Scientist: What surface does this binder cover? I'm working from two chains.

Target, an Fe2+-dependent dioxygenase from unclassified Rudaea: MPGPRLAADPMQYEVFRILDHAGVDELVRDLASRQFIDGKATAGGGARDIKHNLQTSSDGAEAQSAEKKALAALTAHADFCAVAMPQRIAQPFFSRYEPGMYYGPHIDSSFMGGFNGVRTDLALTLFLSPPSSYDGGELVIHRQRGEEPIKLDAGEAIVYSAGTLHRVAPVTRGVRLAMVTWIQSAIGDADLRETLLDLGRIARQAEDENCSFALALNRSLHNLIRYATRR

Binder, a 74-residue minibinder, as it starts: MSRREELYELFGFDPDGSLEEFEEFIRGQIFDGFDKMRAAKLLSEEEIERAKERFERFLEKLFEEVYEEEEEER

Co-folded model of the target and the binder:
Amino acid sequence: MPGPRLAADPMQYEVFRILDHAGVDELVRDLASRQFIDGKATAGGGARDIKHNLQTSSDGAEAQSAEKKALAALTAHADFCAVAMPQRIAQPFFSRYEPGMYYGPHIDSSFMGGFNGVRTDLALTLFLSPPSSYDGGELVIHRQRGEEPIKLDAGEAIVYSAGTLHRVAPVTRGVRLAMVTWIQSAIGDADLRETLLDLGRIARQAEDENCSFALALNRSLHNLIRYATRR
Amino acid sequence: MSRREELYELFGFDPDGSLEEFEEFIRGQIFDGFDKMRAAKLLSEEEIERAKERFERFLEKLFEEVYEEEEEER
Repeated sequence: MPGPRLAADPMQYEVFRILDHAGVDELVRDLASRQFIDGKATAGGGARDIKHNLQTSSDGAEAQSAEKKALAALTAHADFCAVAMPQRIAQPFFSRYEPGMYYGPHIDSSFMGGFNGVRTDLALTLFLSPPSSYDGGELVIHRQRGEEPIKLDAGEAIVYSAGTLHRVAPVTRGVRLAMVTWIQSAIGDADLRETLLDLGRIARQAEDENCSFALALNRSLHNLIRYATRR
Repeated sequence: MSRREELYELFGFDPDGSLEEFEEFIRGQIFDGFDKMRAAKLLSEEEIERAKERFERFLEKLFEEVYEEEEEER
């Protein structure tokens, strides 16, 4: 290992607009007839004591209309695909928080669906309730530098490392609806993925500025991506 | 195919070249690009230094994997 490493910032999160207002409305309408069950159904161990919400069932059932629409929007989103490099995306579920509901501090499971399921490199929350329609309900990211509360517009998704400690603050008014899923990235190691993403942003800037050396940067970038994704 | 062989093939590096020579080659390829970004005023000195630090961590991890594989083959 090199000498004392002055760490770059801890892993950042990324935000994407996945759905416009019409897309959100369509998804919410599809959810109107769905049954929401006790969210403890997908919580094990100590998480059961701190998970107080409702969610759609994913008990082996085929993805329904809402899930299919959301996944199609994700996989069509170029910036999300560039950042997450999604190899597999877990079957999503929809969470619902009514007043008094919350999810205490936790780290997500390393796999969804057992070892034959999806490795959880990244977590994704797509917000479906307008932020003015509810109070509380922030996704709170616990970082080295303290807590960061996140409350996005309906149709926006946050993507962050599934190894991140996080919680959902209590909802005190209204209803918080969101879609939750996980991504198995083509590059599972977060530091490696983020470093190659940073190199890609530098190469993109060189390309946007019509620099003659942009092609060489892109060649090196893609050779390293090929190496990393073949492991 | 070993990790070393795959890296050399991807980059078109001399298959008989030492790992140390390849390591210097890769640093040259990427840091030359960073230095050109600085010369073009597209990145500040601080941004360049941070990018170099991140890439150094990446390289150290990459080559640790190669060294570990070759240790196992002994």

Colleague: It covers a face made mostly of two target helices, roughly residues 191 to 202 and 216 to 228, edged by loops. The middle is greasy, with Leu192, Leu199, Ile202 and Leu224. Acidic residues (Asp191, Glu194, Asp198) line one side, and Tyr227 sits near the positively charged end of the chain. The binder lays three helices over this. Keep in mind that the complexes are models and the binding outcomes are predictions drawn from them; nothing here is measured.

Scientist: Start with helix 3 of the binder. What is the impact of Phe58Tyr on binding strength?

Colleague: Predicted binding strength increases, so this mutant becomes the best design so far. Phe58 packs against the target's Leu192, Thr195 and Leu224. Tyr58 keeps the first two and loses Leu224, so the contact list alone doesn't explain the gain. Perhaps the tyrosine keeps the aromatic ring while its hydroxyl suits a spot that is only partly greasy.

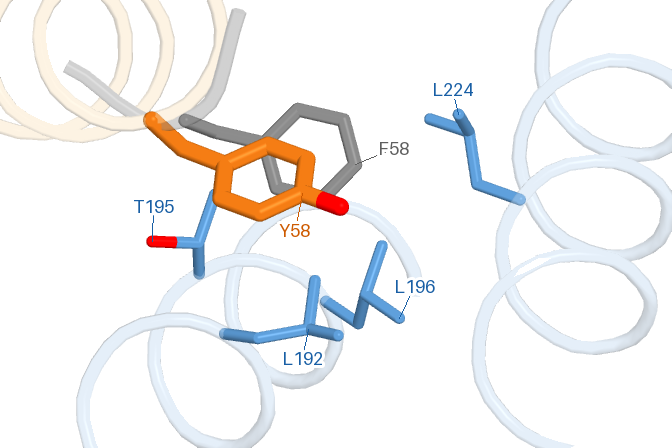
Close-up of Phe58Tyr, with the old side chain in gray, the new one in orange and the target's Leu192, Thr195, Leu196 and Leu224 in blue. These views use one predicted model apiece and draw its polar contacts as dashes; the description keeps to bonds found in a majority of the models.

Scientist: True or false: Phe34Leu, Leu42Ala and Arg54Ala together would cost the binder some of its binding.

Colleague: True, and the predicted loss is large; the best design so far stays as it was. Before the change, Phe34 packs on Leu199 and Ile202, Leu42 bonds to Gln205 through its backbone and rests on Glu209, and Arg54 forms a salt bridge with Asp198. Afterwards the model can't place the binder with confidence. All three mutations trim side chains, and one also removes a charge that faces an acid, but nothing here separates their effects.

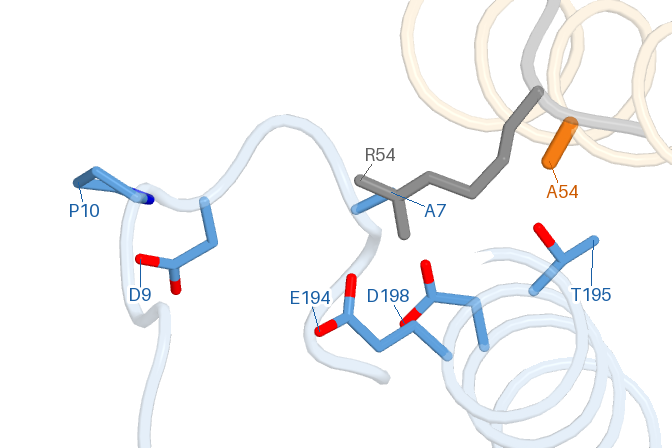
Close-up of Arg54Ala, with the target's Ala7, Asp9, Pro10, Glu194, Thr195 and Asp198.

Scientist: On helix 1, is the Leu7Ile mutant a gain or a loss for binding, in your view?

Colleague: Seemingly a loss, and a large one by prediction, so Leu7 stays. Leu7 packs on the target's Tyr227, and with isoleucine the model finds no reliable placement. The two side chains are equally greasy and about the same size, so the likeliest culprit is shape: isoleucine branches closer to the backbone. The contacts can't confirm that.

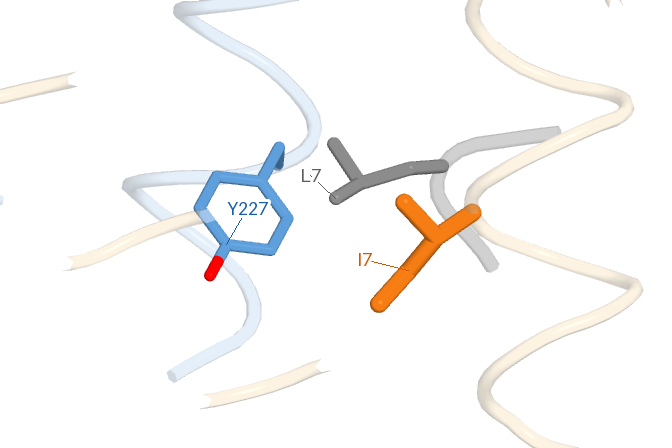
Close-up of Leu7Ile, with the target's Tyr227.

Scientist: What do Leu7Phe, Phe55Ser and Leu62Arg, made together, do to binding strength?

Colleague: Binding strength is predicted to fall sharply, and none of the three is kept. Leu7 and Leu62 both pack on Tyr227, while Phe55 packs on Thr195 and Leu224. The mutant has no dependable pose. Phe55Ser swaps a large greasy ring for a small polar group, and Leu62Arg puts a charge where a greasy side chain was, so either could hurt. The blame can't be divided.

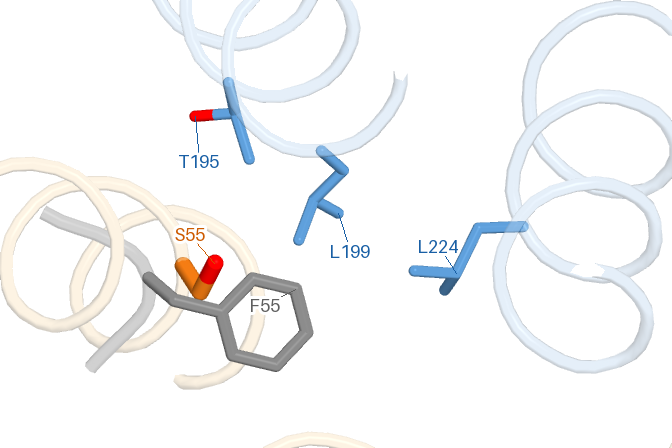
Close-up of Phe55Ser, with the target's Thr195, Leu199 and Leu224.

Scientist: True or false: Arg3Tyr, near the start of helix 1, would cost the binder some of its binding.

Colleague: True; a large loss is predicted, and Arg3 remains. It packs on the target's Tyr227. With tyrosine there, the modelled complex is no longer trustworthy. That isn't obvious from the contacts, since another aromatic might be expected to sit well beside Tyr227, and the arginine has a like charge, Arg231, close by.

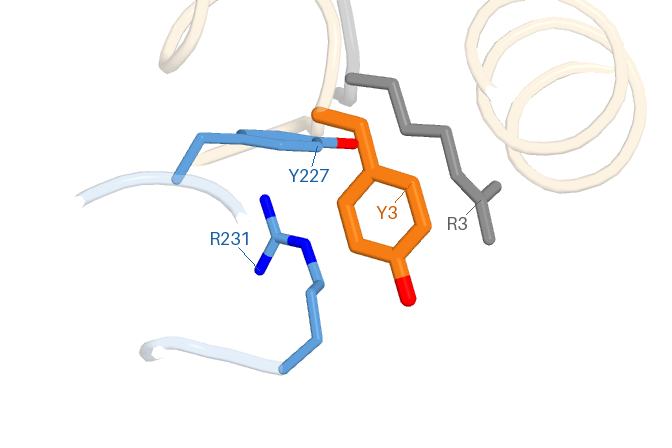
Close-up of Arg3Tyr, with the target's Tyr227 and Arg231.

Scientist: And Arg3Leu at the same position: gain or loss?

Colleague: Seemingly a loss again, also large in the predictions, and again Arg3 stays. The contact at stake is the same one with Tyr227, and the pose falls apart in the same way. An aromatic and a plain greasy side chain both fail here, so the model seems to need something particular to arginine, perhaps its long, polar reach.

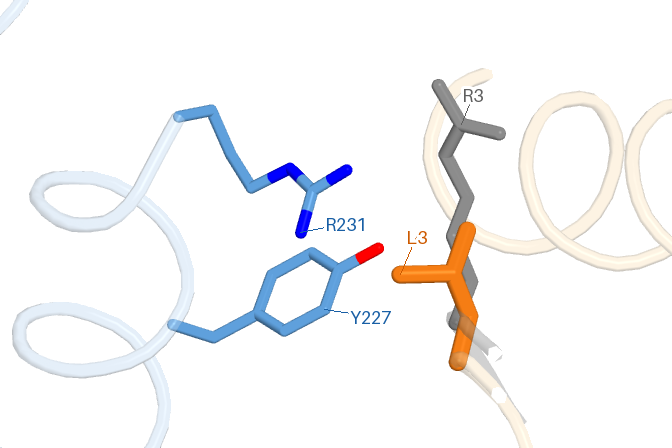
Close-up of Arg3Leu, with the target's Tyr227 and Arg231.

Scientist: Over to helix 2. What is the impact of Gly28Ala on binding strength?

Colleague: Predicted binding strength is essentially unaffected, and the best design so far keeps its glycine. Neither Gly28 nor Ala28 has a lasting contact with the target. One extra methyl group that meets nothing would be expected to matter little.

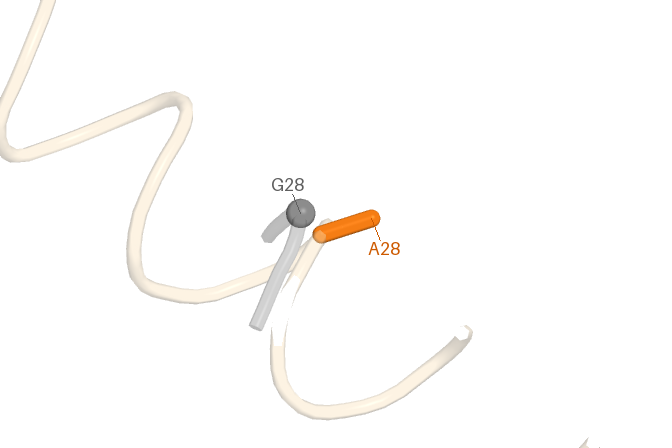
Close-up of Gly28Ala, where no target residue is close enough to be drawn.

Scientist: Back to position 58, now a tyrosine. True or false: Tyr58Trp would cost the binder some of its binding.

Colleague: True; binding is predicted to be weaker, though without the collapse seen at Arg3. Tyr58 stays. Trp58 holds on to Leu192 but trades Thr195 for Leu224. Elsewhere, the binder's Arg57 gains a salt bridge with Asp191 and Arg54 a backbone hydrogen bond to Thr195, while Arg3 loses Tyr227. Those gains don't make up the difference, possibly because the bulkier ring fits this spot less well.

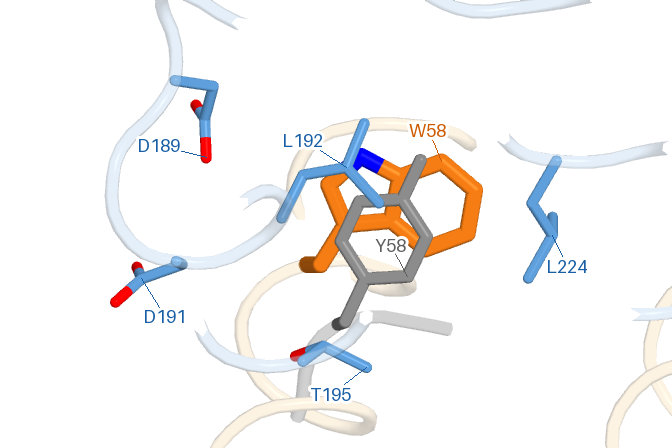
Close-up of Tyr58Trp, with the target's Asp189, Asp191, Leu192, Thr195 and Leu224.

Scientist: Is the Phe11Asn mutant on helix 1 a gain or a loss?

Colleague: Seemingly a loss, with a large predicted drop, so Phe11 is retained. Phe11 packs against Ser220, Asn223 and Leu224 on the target's second helix. Asparagine leaves the model without a confident complex. It is smaller and polar, so it probably can't replace the greasy surface the ring provides.

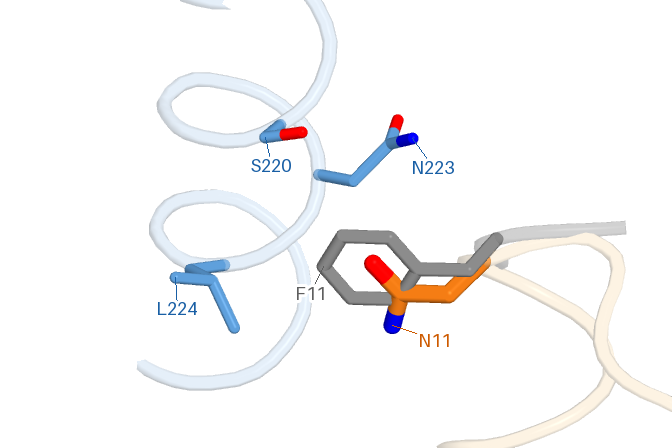
Close-up of Phe11Asn, with the target's Ser220, Asn223 and Leu224.

Scientist: What does Lys36Gln, on helix 2, do to binding strength?

Colleague: Binding strength is predicted to increase, and Gln36 is carried forward. Both side chains pack on the target's Phe213, so the local contact survives. A neutral side chain may simply suit that aromatic neighbour better than a charged one. Other contacts shift too: Ile30 reaches Leu217, Leu42 reaches Gln205, and Arg50 forms a salt bridge with Asp198, while Arg54 and Tyr58 let go of Thr195.

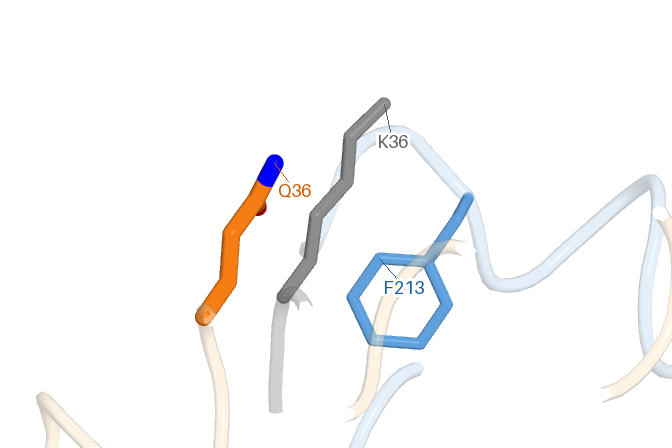
Close-up of Lys36Gln, with the target's Phe213.

Scientist: True or false: Phe11Leu, Ile30Ser and Met37Leu together would cost the binder some of its binding.

Colleague: True; the predicted loss is large, and all three are dropped. Phe11 has the contacts we just covered, Ile30 packs on Leu199 and Leu217, and Met37 touches Ile202, Gln205, Ala206 and Phe213. In the mutant, none of these can be placed reliably. Ile30Ser puts a small polar group against two leucines, which looks unfavorable, but the three can't be told apart.

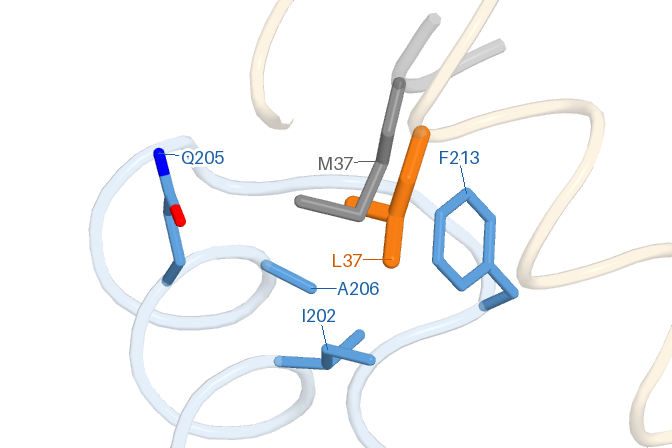
Close-up of Met37Leu, with the target's Ile202, Gln205, Ala206 and Phe213.

Scientist: Next, Phe34Tyr with Arg50Ala and Ala51Met. Gain or loss?

Colleague: Seemingly a gain, and the predictions make this mutant the best design so far, with all three mutations carried forward. Tyr34 keeps Leu199 and swaps Ile202 for Leu217. Ala50 gives up the salt bridge with Asp198, but also a like charge near Arg201, and now rests on Ala8. Met51 packs on Asp198 and Ile202, which Ala51 only grazes. The longer greasy side chain may help, though the credit belongs to the set. Glu46 also picks up a salt bridge with Arg145.

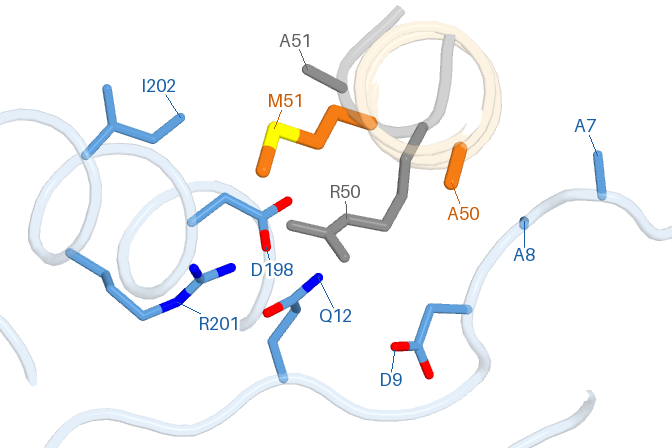
Close-up of Arg50Ala and Ala51Met, with the target's Ala7, Ala8, Asp9, Gln12, Asp198, Arg201 and Ile202.

Scientist: What is the impact of Lys61Arg, on helix 3, on binding strength?

Colleague: Predicted binding strength is about the same, so Lys61 stays. Either side chain forms salt bridges with the target's Asp189 and Asp191, and the preserved positive charge probably explains the tie. Two contacts elsewhere disappear, Ala50 with Ala8 and the Arg54 side chain with the backbone of Asp9, without a clear predicted cost.

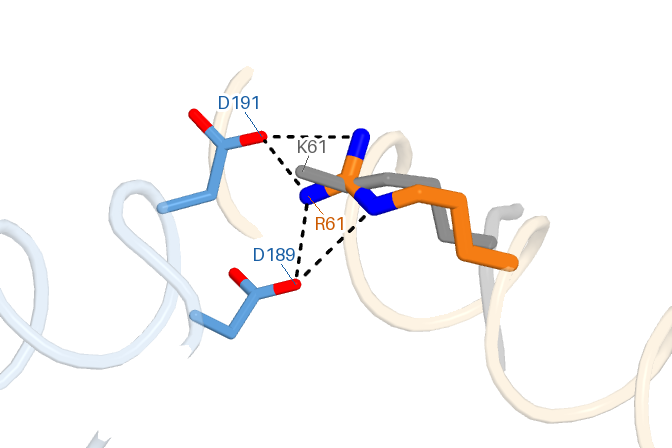
Close-up of Lys61Arg, with the target's Asp189 and Asp191.

Scientist: True or false: Glu53Asp would cost the binder some of its binding.

Colleague: False; binding is predicted to hold about level, and Glu53 is kept. Glu53 makes only marginal contact with Arg5, Ala7 and Ala8, and the shorter Asp53 makes none that lasts. With so little there to begin with, little is lost. The hydrogen bonds from Arg3 to Tyr227 and from Arg54 to the Asp9 backbone also go, again with no clear effect.

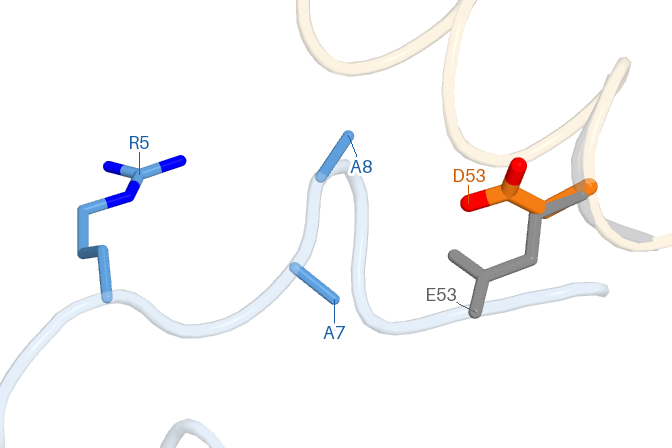
Close-up of Glu53Asp, with the target's Arg5, Ala7 and Ala8.

Scientist: Position 58 once more: is the Tyr58Leu mutant a gain or a loss?

Colleague: Seemingly a loss, and a large one in the predictions; Tyr58 stays. In the current design it packs on Asp189, Leu192 and Leu224. Leu58 keeps Leu192 and touches Thr195, but misses the other two. Leucine has neither the ring nor the hydroxyl, which may be why it does worse. Arg3 also loses Tyr227, while new contacts from Ile30, Tyr34 and Met37 don't rescue the mutant.

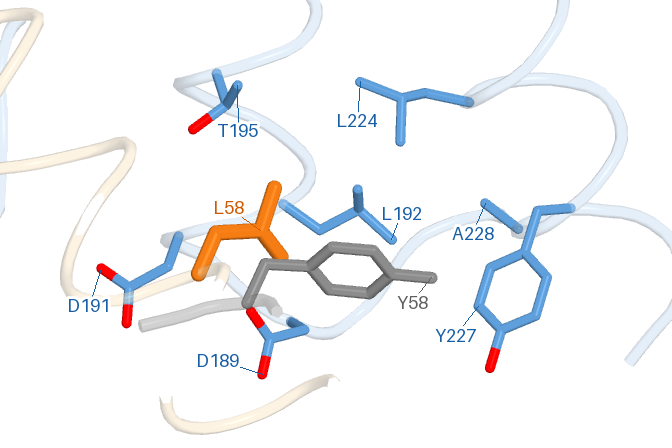
Close-up of Tyr58Leu, with the target's Asp189, Asp191, Leu192, Thr195, Leu224, Tyr227 and Ala228.

Scientist: So where does that leave the design?

Colleague: The overall best carries Phe34Tyr, Lys36Gln, Arg50Ala, Ala51Met and Phe58Tyr, and is predicted to bind far better than the start.

Final binder: MSRREELYELFGFDPDGSLEEFEEFIRGQIFDGYDQMRAAKLLSEEEIEAMKERFERYLEKLFEEVYEEEEEER

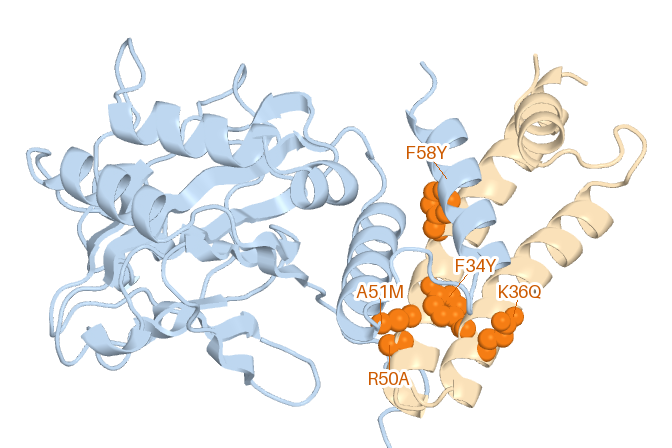
The whole final complex, with the target in pale blue, the binder in pale orange and the side chains that differ from the start as orange spheres.

Scientist: What does this target want from a binder, then?

Colleague: On helix 1, the predictions favor Arg3 and Leu7 against Tyr227, and even modest replacements there are heavily penalized. They also favor a phenylalanine at 11 against Ser220, Asn223 and Leu224; a polar asparagine fails.

On helix 3, position 58 favors tyrosine over phenylalanine, tryptophan and especially leucine. Position 61 wants a positive charge facing Asp189 and Asp191, and lysine or arginine will do. Arg54 also faces acidic residues and is probably worth keeping, but it was only removed alongside other changes.

On helix 2, neutral glutamine beats lysine beside Phe213. Tyr34, Ala50 and Met51 work as a set, with their separate shares unknown. Greasy side chains at 30, 37, 55 and 62 look sensible from their contacts, but changes there were only tried in groups.

What to avoid is polar or shortened side chains over the greasy middle. Positions 28 and 53, which hardly meet the target, tolerate the small changes tried.